How does an antibody grip a helix that is greasy along one stripe and charged beside it? On survivin from Decapoda, the site centers on a helix where Met103, Cys107, Ile110, Leu114 and Leu118 offer oily surface, while His104, Lys115 and Lys122 demand polar or charged partners. Nearby lie Lys75, Pro79, Tyr80, Gln85 and Asn87, a mixed patch that asks for something different again. A binder has to satisfy both regions at once.

Every structure and every verdict here is computed, not measured: binding is judged from modelled complexes. H: and L: mark the binder's heavy and light chains, each numbered sequentially; residues without a prefix belong to the target.

Target, survivin: MTDKNIFEMSAYEKRLKSFKKWPFSSDTGMSKEKMAAAGFYFTGSKKEPDLAKCFVCLKELDGWEEDDDPWDEHKKHAPYCQFIQLNKSEDTMTFQDMYDLEMHRQCNMITKILKKKLEEFKKQAEATREVLQSLV
Starting binder, an antibody Fv: VH: EVKLVESGGGLVKPGGSLKLSCAASGFDFILYKMSWVRQSPEKRLEWVAEVYPVLGITYYPDTVTGRFTISRDNAKNILYLEMSSLRSEDTAMYYCTRPGSGEEPDDALDYWGQGTLVTVSA VL: DILLTQSPASLSASVGETVTITCRASENINIYLAWYQQKQGKSPQLLVYNANKLAEGVPSRFSGSGSDTQFSLKINTLQPEDFGTYYCQHYTKNPWTFGGGTKLEIK

Computed backbone of the complex, before any changes:
């Protein structure tokens, strides 16, 4: 279940630890510390070695370059992200900030899951309708 | 065949209240952020409310905060705007709008209803 | 709040001409700007989103360009059905704001 992993990624330290196979060194602008601070956790593989995902908006980004700034790239590609719009480091967040951010994270997660389930349901319904029509 | 149909506009006195409705069809309503945009007699467009999918988180500009309430009925596919303490500057055509394309996280207003007129005068 | 300034406020042109309308943002909005067309007595309709992407069904004579703070809508080979008012709008942060509009008159 990926839901457990996504829930844990609300913690900076958990996001940081996810970057065990990150291809950029800590002396570049693309350090795993900067990635985690920008809300990303590692979702990459051998086929996609630099794939990362935001724990709030769920945007996946790859194709990073050594001179990129993770925060600026996140803002550029996903300005709607509630983590970006809050525009605070995690250590300066109020309790209200954390609560509001969690509400949006849950909304984004549930919306994505529900969309997938509705698409699966529509595919099954169409397949069933075609079978029933063939039975006369 | 996305369709948005507003209703509930009319003439009200200053300080009065009105509730607008928007019937939505042709898409999975629960999955979409919805909003209201108004157009003044001077043809200026102003966003006045949005409600997020599923959990119904809401946002308003300062011009209407505390007076307007957006809500949604996901079972009936109806978007509402409750307006109170109405002022003459609230006179406008009120449009129900659907942001985004559903797949891309862009918030451009893809669909607009025909609008419902609210007139606030003594 | 992000202020969008459209120019010109009004414009007259003949059928077949090419016109350009501009929208300037008071702060960087990247590419997150849309253009709407409103014909007399109708609701607005989306023409362009993300600065340069045409909405479905919009004729190719419309094009958007720009980024950051300077944006343009260009209409090639103006047709009689293109008259009306054009609005820009940003969607980078709340509140979402619109430009003041540009009225395009044919002839």
């Amino acid at each position: 279940m990926t839901d457990k992993n996504i829930f844990e990624m609300s913690a900076y330290e958990k996001r940081l630890k996810s970057f065990k196979k990150w291809p950029f060194s800590s002396d570049t602008g693309m350090s795993k510390e900067k990635m985690a601070a920008a809300g990303f956790y590692f979702t990459g593989s051998k086929k996609e070695p630099d794939l990362a995902k935001c724990f709030v908006c769920l945007k996946e980004l790859d194709g990073w370059e050594e001179d990129d700034d993770p925060w600026d790239e996140h803002k550029k590609h996903a300005p709607y992200c509630q983590f970006i719009q809050l525009n605070k480091s995690e250590d300066t967040m109020t309790f209200q900030d954390m609560y509001d951010l969690e509400m949006h994270r849950q909304c984004n997660m549930i919306t994505k899951i529900l969309k997938k389930k509705l698409e699966e349901f529509k595919k099954q319904a169409e397949a069933t309708r075609e079978v029933l029509q063939s039975l006369v | 065949e996305v369709k948005l149909v507003e209703s509930g506009g009319g003439l009200v006195k200053p300080g009065g209240s009105l509730k607008l409705s928007c019937a939505a069809s042709g898409f999975d309503f629960i999955l979409y952020k919805m909003s209201w945009v108004r157009q003044s007699p001077e043809k200026r467009l102003e966003w006045v409310a949005e409600v997020y999918p599923v959990l119904g988180i809401t946002y308003y500009p300062d011009t209407v905060t505390g007076r307007f309430t957006i809500s949604r009925d996901n079972a009936k596919n109806i978007l509402y705007l409750e307006m109170s303490s109405l002022r003459s500057e609230d006179t406008a055509m009120y449009y129900c709008t659907r942001p985004g394309s559903g797949e891309e996280p862009d918030d451009a207003l893809d669909y607009w209803g025909q609008g419902t007129l609210v007139t606030v005068s003594a | 709040d992000i202020l969008l300034t459209q120019s010109p406020a009004s414009l007259s042109a003949s059928v077949g001409e090419t016109v350009t309308i501009t929208c300037r943002a008071s702060e960087n909005i990247n590419i997150y700007l849309a253009w709407y067309q409103q014909k007399q007595g109708k609701s607005p309709q989306l023409l362009v989103y993300n600065a340069n992407k045409l909405a479905e069904g919009v004729p190719s004579r419309f094009s958007g360009s720009g980024s950051d703070t300077q944006f343009s809508l260009k209409i090639n080979t103006l047709q009689p059905e293109d008259f009306g008012t054009y609005y820009c709008q940003h969607y980078t942060k709340n509140p979402w704001t619109f430009g003041g509009g540009t009225k395009l008159e044919i002839k």

The first step makes four edits to this parent: H:Asp106Glu, H:Asp107Gln, L:Ile29Val and L:Tyr32Phe. H:Asp107 just reaches Tyr80, and L:Tyr32 packs on Pro79 and hydrogen-bonds to the backbone of Lys76 and His77. The other two touch nothing steadily. Verdict on the set? Beneficial, by prediction, and it becomes the parent. H:Gln107 now packs on Tyr80; L:Phe32 keeps Pro79 but gives up the hydrogen bonds. Perhaps losing a charge helps H:107 lie against an aromatic ring, though the four edits are not separated.

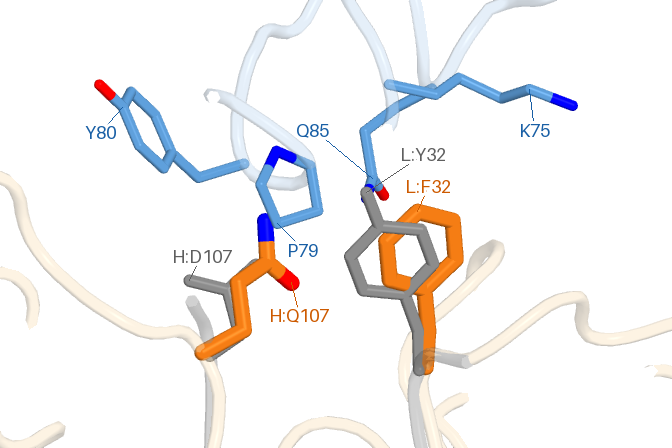
L:Tyr32Phe and H:Asp107Gln near Lys75, Pro79, Tyr80 and Gln85, with old side chains gray, new ones orange and target residues blue. The close-ups each come from a single predicted structure, whose polar contacts are dashed; only those that persist from model to model count as bonds in the text.

Next come H:Asp28Ile, H:Tyr52His, H:Leu55Arg and H:Ile57Lys. In the parent, H:Asp28 forms a salt bridge with Lys122, H:Tyr52 packs on His104, H:Leu55 on Gln106, Cys107 and Ile110, and H:Ile57 on Met103 and His104. Will the target be bound less tightly? Yes, far less tightly, the model predicts, so the parent stays. The variant's predicted pose is too uncertain to read new contacts. Putting positive charge where oily side chains were buried is a likely cost, but the blame cannot be divided.

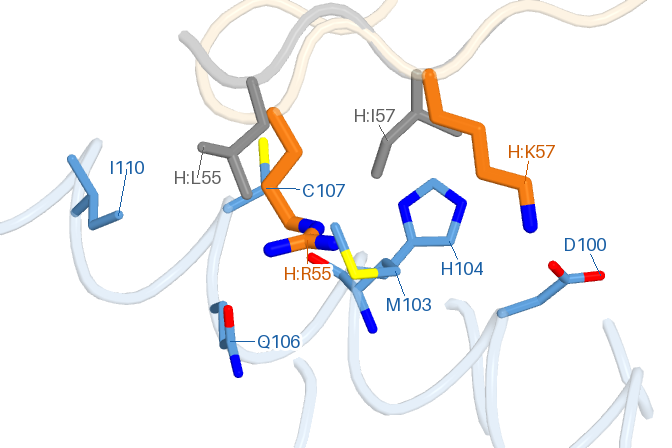
H:Leu55Arg and H:Ile57Lys near Asp100, Met103, His104, Gln106, Cys107 and Ile110.

Consider H:Tyr32His, H:Glu104Asp, H:Gln107Asp and L:Thr92Asn together. H:Gln107 packs on Tyr80, H:Glu104 grazes Lys59 and Tyr80, L:Thr92 grazes Gln85, and H:Tyr32 has no steady contact. Would you be so kind as to tell me whether this variant binds more tightly or more loosely than the parent? Much more loosely, by prediction, and the parent is kept. Its pose is again unreliable, so the contacts cannot say why; shorter acidic side chains may reach Tyr80 less well.

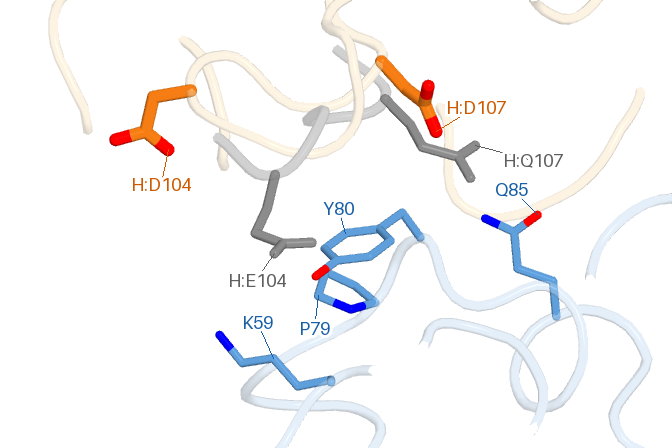
H:Gln107Asp and H:Glu104Asp near Lys59, Pro79, Tyr80 and Gln85.

Now a single edit, L:Trp96Gln, at a residue that only brushes Gln85. Verdict? Neutral: predicted binding is about the same, and the parent keeps its tryptophan. L:Gln96 touches nothing steadily, and H:Gln107 loses its packing on Tyr80. The large ring probably contributes little here because it hardly meets the target.

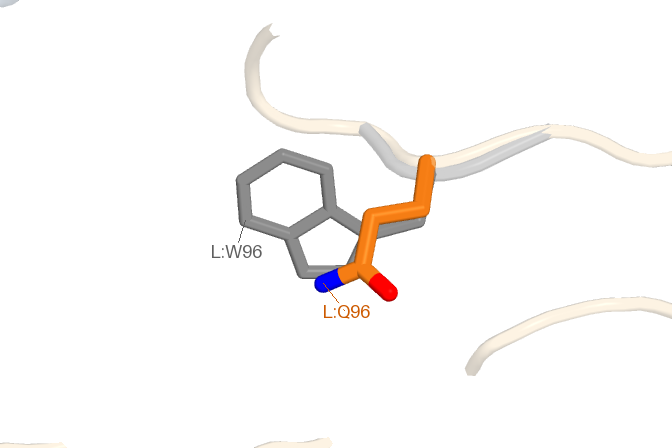
L:Trp96Gln, with no target residue close enough to be drawn.

The next step pairs H:Asp28Asn with L:Asn50Phe. H:Asp28 holds its salt bridge with Lys122; L:Asn50 lightly touches Pro79. Is the target bound less tightly after these edits? Yes, less tightly, according to the prediction, and the parent stands. H:Asn28 packs on Leu118 without the salt bridge, L:Phe50 finds no steady contact, and H:Ile30 and H:Gln107 lose their packing on Leu114 and Tyr80. Asparagine carries no charge to answer the lysine, a plausible part of the loss.

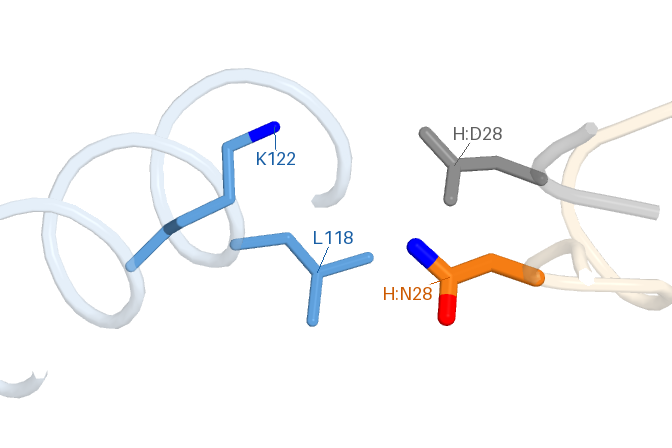
H:Asp28Asn near Leu118 and Lys122.

H:Leu31Met is tried alone. H:Leu31 packs on Leu114, Lys115 and Leu118. Would you kindly say whether the methionine variant binds more tightly or more loosely than the parent? More loosely, unfortunately, in the model; the leucine stays. H:Met31 packs on Thr111, Leu114 and Lys115 but no longer on Leu118. Both side chains are oily, so the likely issue is shape: the longer, more flexible one gives up an oily neighbor.

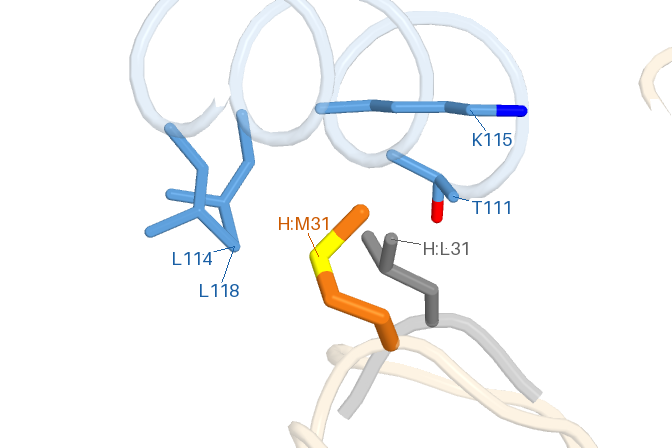
H:Leu31Met near Thr111, Leu114, Lys115 and Leu118.

Four edits follow: H:Tyr52Leu, H:Ile57Arg, L:Asn30Leu and L:Tyr91Asn. H:Tyr52 packs on His104 and H:Ile57 on Met103 and His104, while L:Asn30 and L:Tyr91 lightly touch Lys75 and Gln85. Verdict? Strongly detrimental, by prediction, and the parent is unchanged. No dependable pose emerges, so new contacts stay unknown. Losing an aromatic ring beside His104 and adding charge beside Met103 may both hurt, but nothing here isolates either.

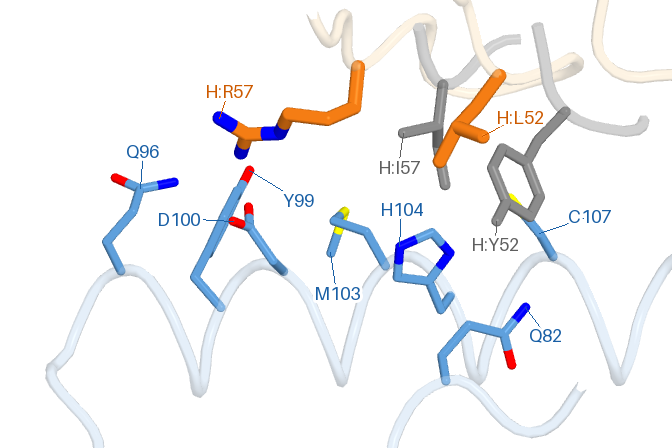
H:Ile57Arg and H:Tyr52Leu near Gln82, Gln96, Tyr99, Asp100, Met103, His104 and Cys107.

H:Leu109Lys and L:Asn30Ser come next. H:Leu109 has no steady target contact, and L:Asn30 only skims Lys75. Will the target be bound less tightly? No, more tightly, the model expects, and this variant becomes the parent. L:Ser30 hydrogen-bonds to Lys75. H:Glu103 gains a salt bridge with Lys59 and both a hydrogen bond and packing with Tyr80, while H:Gln107 stops packing there. The added polar and charged pairings plausibly help, though which edit brings them is unresolved.

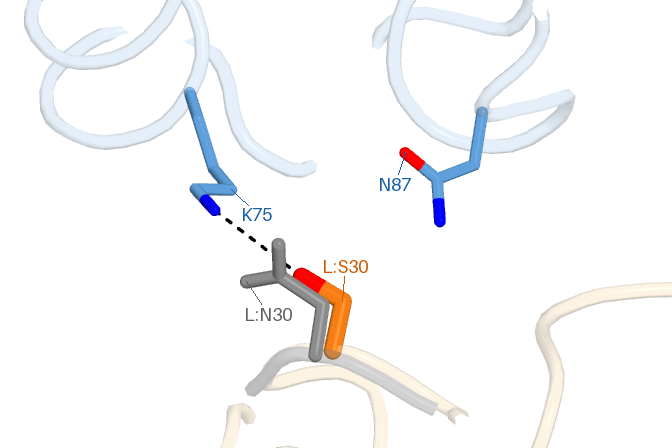
L:Asn30Ser near Lys75 and Asn87.

Take H:Tyr59Phe with H:Gly102Leu. H:Tyr59 packs on His104 and hydrogen-bonds to it; H:Gly102 barely meets Tyr80. Does this variant bind more tightly or more loosely than the parent, would you say? More loosely, by prediction, so the parent remains. H:Phe59 packs on Asp100 and His104, and H:Leu102 only grazes Tyr80 and Gln85. L:Asn28 gains a backbone hydrogen bond to Asn87, but H:Glu103 loses its salt bridge and hydrogen bond. Phenylalanine lacks the hydroxyl, which may explain part of the decline.

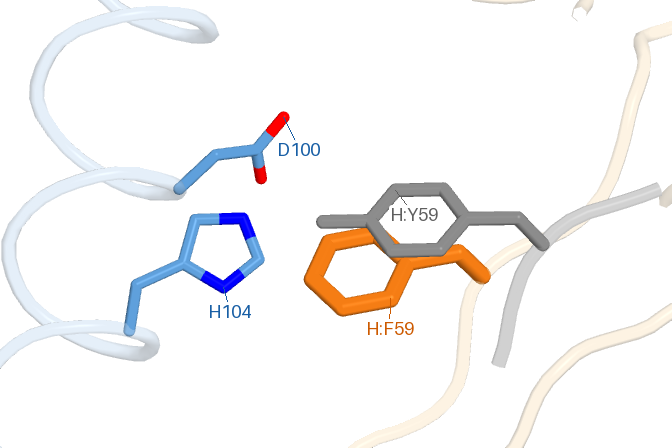
H:Tyr59Phe near Asp100 and His104.

H:Leu31Ala and H:Pro53Leu are made together. H:Leu31 packs on Leu114, Lys115 and Leu118, and H:Pro53 on Cys107. Verdict on the pair? Detrimental by a wide margin, as predicted, and the parent holds. The modelled pose is not trustworthy enough to list contacts. Alanine is too small to fill leucine's space, a probable contributor, but H:Pro53Leu shares the result.

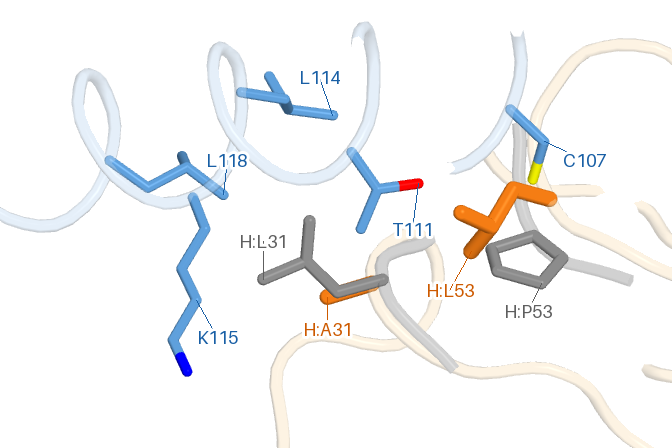
H:Leu31Ala and H:Pro53Leu near Cys107, Thr111, Leu114, Lys115 and Leu118.

Now H:Leu55Asn and H:Tyr59Arg. H:Leu55 packs on Gln106, Cys107 and Ile110; H:Tyr59 packs on and hydrogen-bonds to His104. Is binding predicted to be less tight? Yes, less tight, and the parent stays. H:Asn55 hydrogen-bonds to the backbone of Met103, H:Arg59 scarcely touches His104, and L:Ser30 loses its bond to Lys75. One new polar contact probably does not repay the lost oily packing.

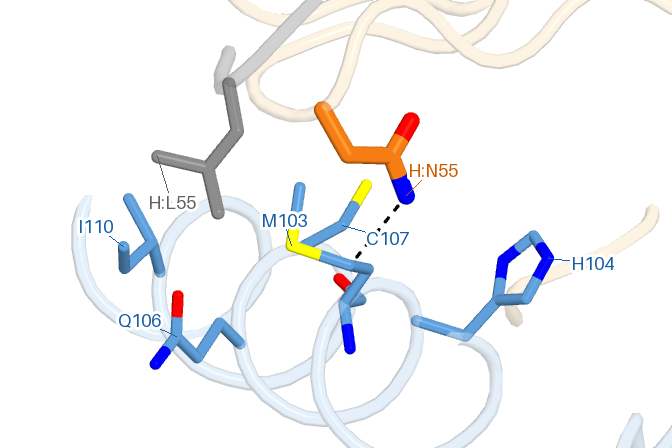
H:Leu55Asn near Met103, His104, Gln106, Cys107 and Ile110.

H:Asp28Tyr joins H:Gly102Met. H:Asp28 packs on Leu118 and pairs with Lys122; H:Gly102 lightly touches Tyr80. Would you be so kind as to say how this variant compares with the parent? It binds far more loosely, the model predicts, and is dropped. H:Tyr28 keeps Leu118 but not the salt bridge, and H:Met102 still only brushes Tyr80. H:Ile30, H:Glu103 and L:Ser30 also lose contacts with Leu114, Lys59 and Lys75. The missing negative charge is a likely factor, not a proven sole cause.

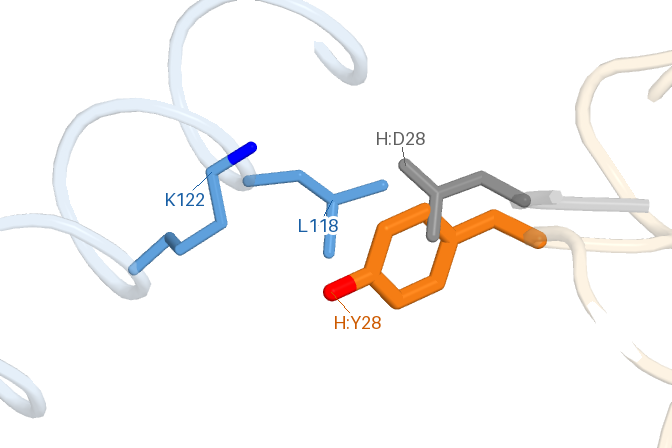
H:Asp28Tyr near Leu118 and Lys122.

L:Pro95Ser is a lone edit at a residue without steady target contact. Verdict? Beneficial, by prediction, and it becomes the parent. L:Ser95 still touches nothing, but L:Asn28 gains a backbone hydrogen bond to Asn87 and L:Lys93 a backbone-to-backbone one with Gln85, while H:Tyr59 loses packing on His104. Serine is less rigid than proline, so the loop may settle better; that effect would be indirect.

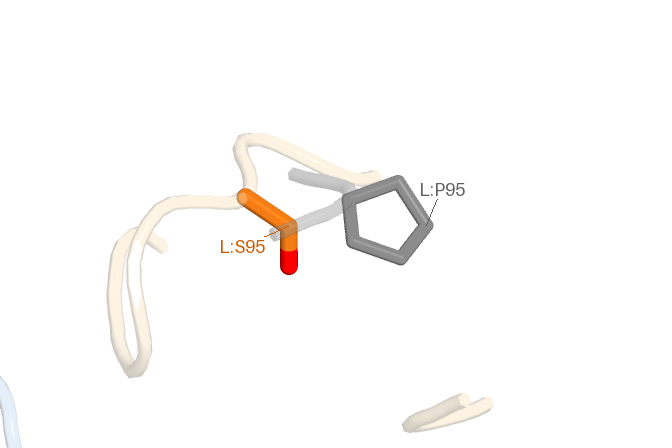
L:Pro95Ser, with no target residue close enough to be drawn.

L:Thr92Asn now stands alone. L:Thr92 just touches Gln85. Will the target be bound less tightly? Yes, far less, in the prediction, and threonine stays. L:Asn92 grazes Gln85 and Asn87. H:Tyr59 and H:Glu104 gain packing on Asp100 and Tyr80, but H:Glu103 loses packing on Tyr80 and L:Asn28 its backbone bond to Asn87. These mixed changes do not fully explain so large a drop.

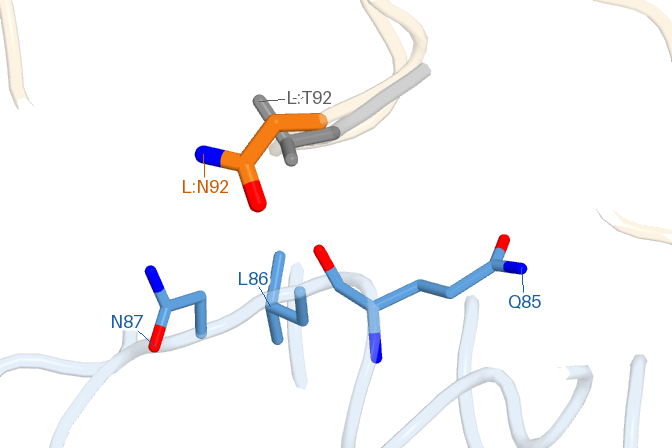
L:Thr92Asn near Gln85, Leu86 and Asn87.

H:Ile57Leu and L:Tyr91Val follow. H:Ile57 packs on Met103 and His104, and L:Tyr91 barely meets Gln85. Is this variant predicted to bind more tightly or more loosely than the parent? Much more loosely, so the parent survives. Both new residues keep their predecessors' contacts, and H:Gln107 gains packing on Tyr80. However, the backbone hydrogen bonds of L:Asn28 and L:Lys93 disappear. Their loss may matter, but the contacts do not show which edit causes it.

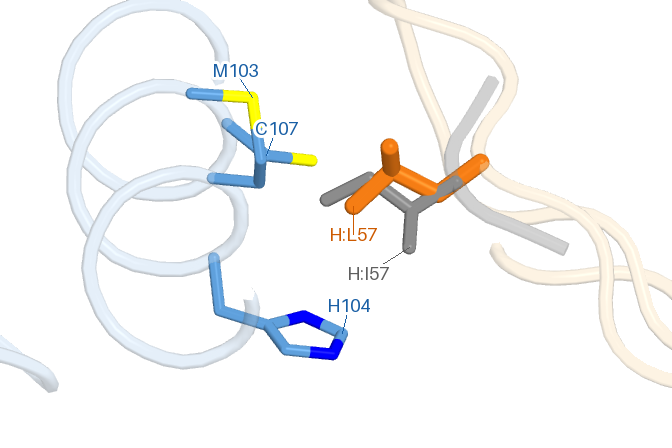
H:Ile57Leu near Met103, His104 and Cys107.

H:Gly102Leu returns, now with L:Phe32Ser. H:Gly102 lightly touches Tyr80, while L:Phe32 packs on Lys75, Pro79, Ile84 and Gln85. Verdict? Severely detrimental, by prediction; the parent is retained. H:Leu102 packs on Tyr80, but L:Ser32 only grazes Pro79 and Gln85. L:Ile31 loses Lys75, and the backbone bonds of L:Asn28 and L:Lys93 vanish. A small polar serine cannot replace the broad ring, a likely though not isolated cause.

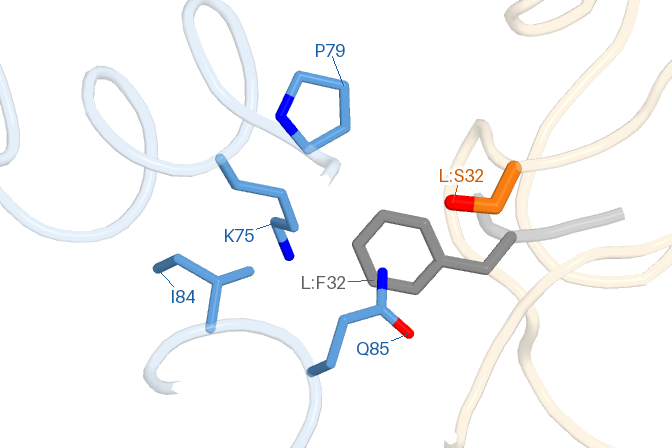
L:Phe32Ser near Lys75, Pro79, Ile84 and Gln85.

Finally, L:Ser30Tyr is tested alone, where L:Ser30 hydrogen-bonds to Lys75. Does it weaken the grip? Yes, greatly, the model predicts, and serine stays. L:Tyr30 packs on and hydrogen-bonds to Asn87, but the bond to Lys75 and the backbone bond from L:Asn28 to Asn87 are gone. The much bulkier side chain probably disturbs a tight spot.

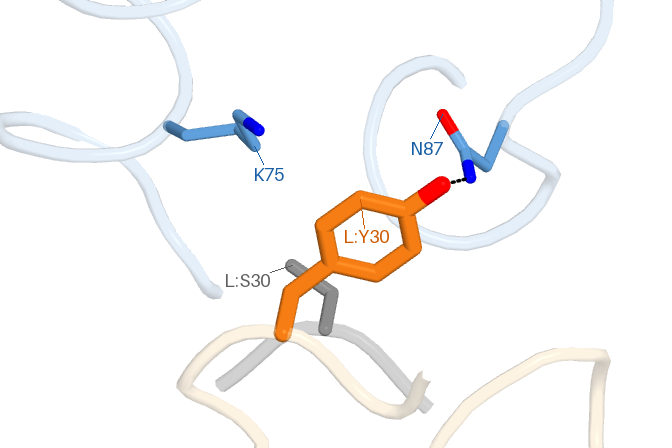
L:Ser30Tyr near Lys75 and Asn87.

The overall best is therefore the parent created by L:Pro95Ser, which also carries H:Asp106Glu, H:Asp107Gln, H:Leu109Lys, L:Ile29Val, L:Asn30Ser and L:Tyr32Phe. It is predicted to bind far better than the starting design.

Final binder: VH: EVKLVESGGGLVKPGGSLKLSCAASGFDFILYKMSWVRQSPEKRLEWVAEVYPVLGITYYPDTVTGRFTISRDNAKNILYLEMSSLRSEDTAMYYCTRPGSGEEPEQAKDYWGQGTLVTVSA VL: DILLTQSPASLSASVGETVTITCRASENVSIFLAWYQQKQGKSPQLLVYNANKLAEGVPSRFSGSGSDTQFSLKINTLQPEDFGTYYCQHYTKNSWTFGGGTKLEIK

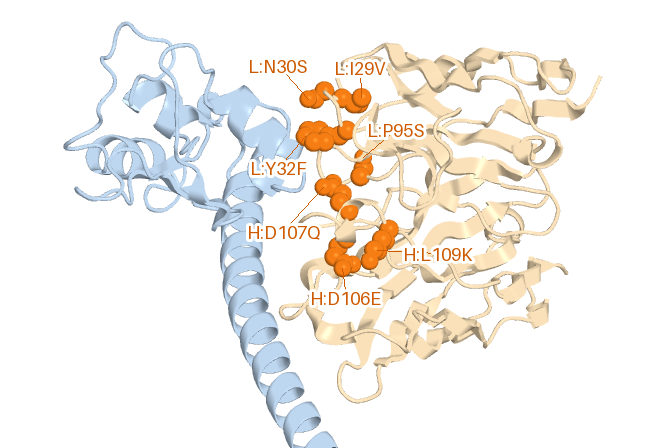
The whole final complex, with the target pale blue, the binder pale orange and the side chains that differ from the start shown as orange spheres.

What does this target want from a binder? The predictions favor oily side chains along the helix: leucine at H:31, where methionine alone is worse, and leucine at H:55 and isoleucine at H:57, where every replacement loses, though always in company. Beside His104 they favor tyrosine at H:52 and H:59, with the same caution. Facing Lys122, they favor a negative charge at H:28; both neutral replacements that leave a readable pose lose the salt bridge, each alongside another edit. H:Glu103 suits Lys59 and Tyr80.

On the light chain, the predictions favor a broad aromatic at L:32, small serine at L:30 rather than bulky tyrosine, and threonine at L:92. Serine at L:95 helps without touching the target, while L:96 tolerates change. Best avoided are positive charge against the oily stripe, lost charge opposite Lys122, and edits that cost the light chain its backbone hydrogen bonds to Gln85 and Asn87.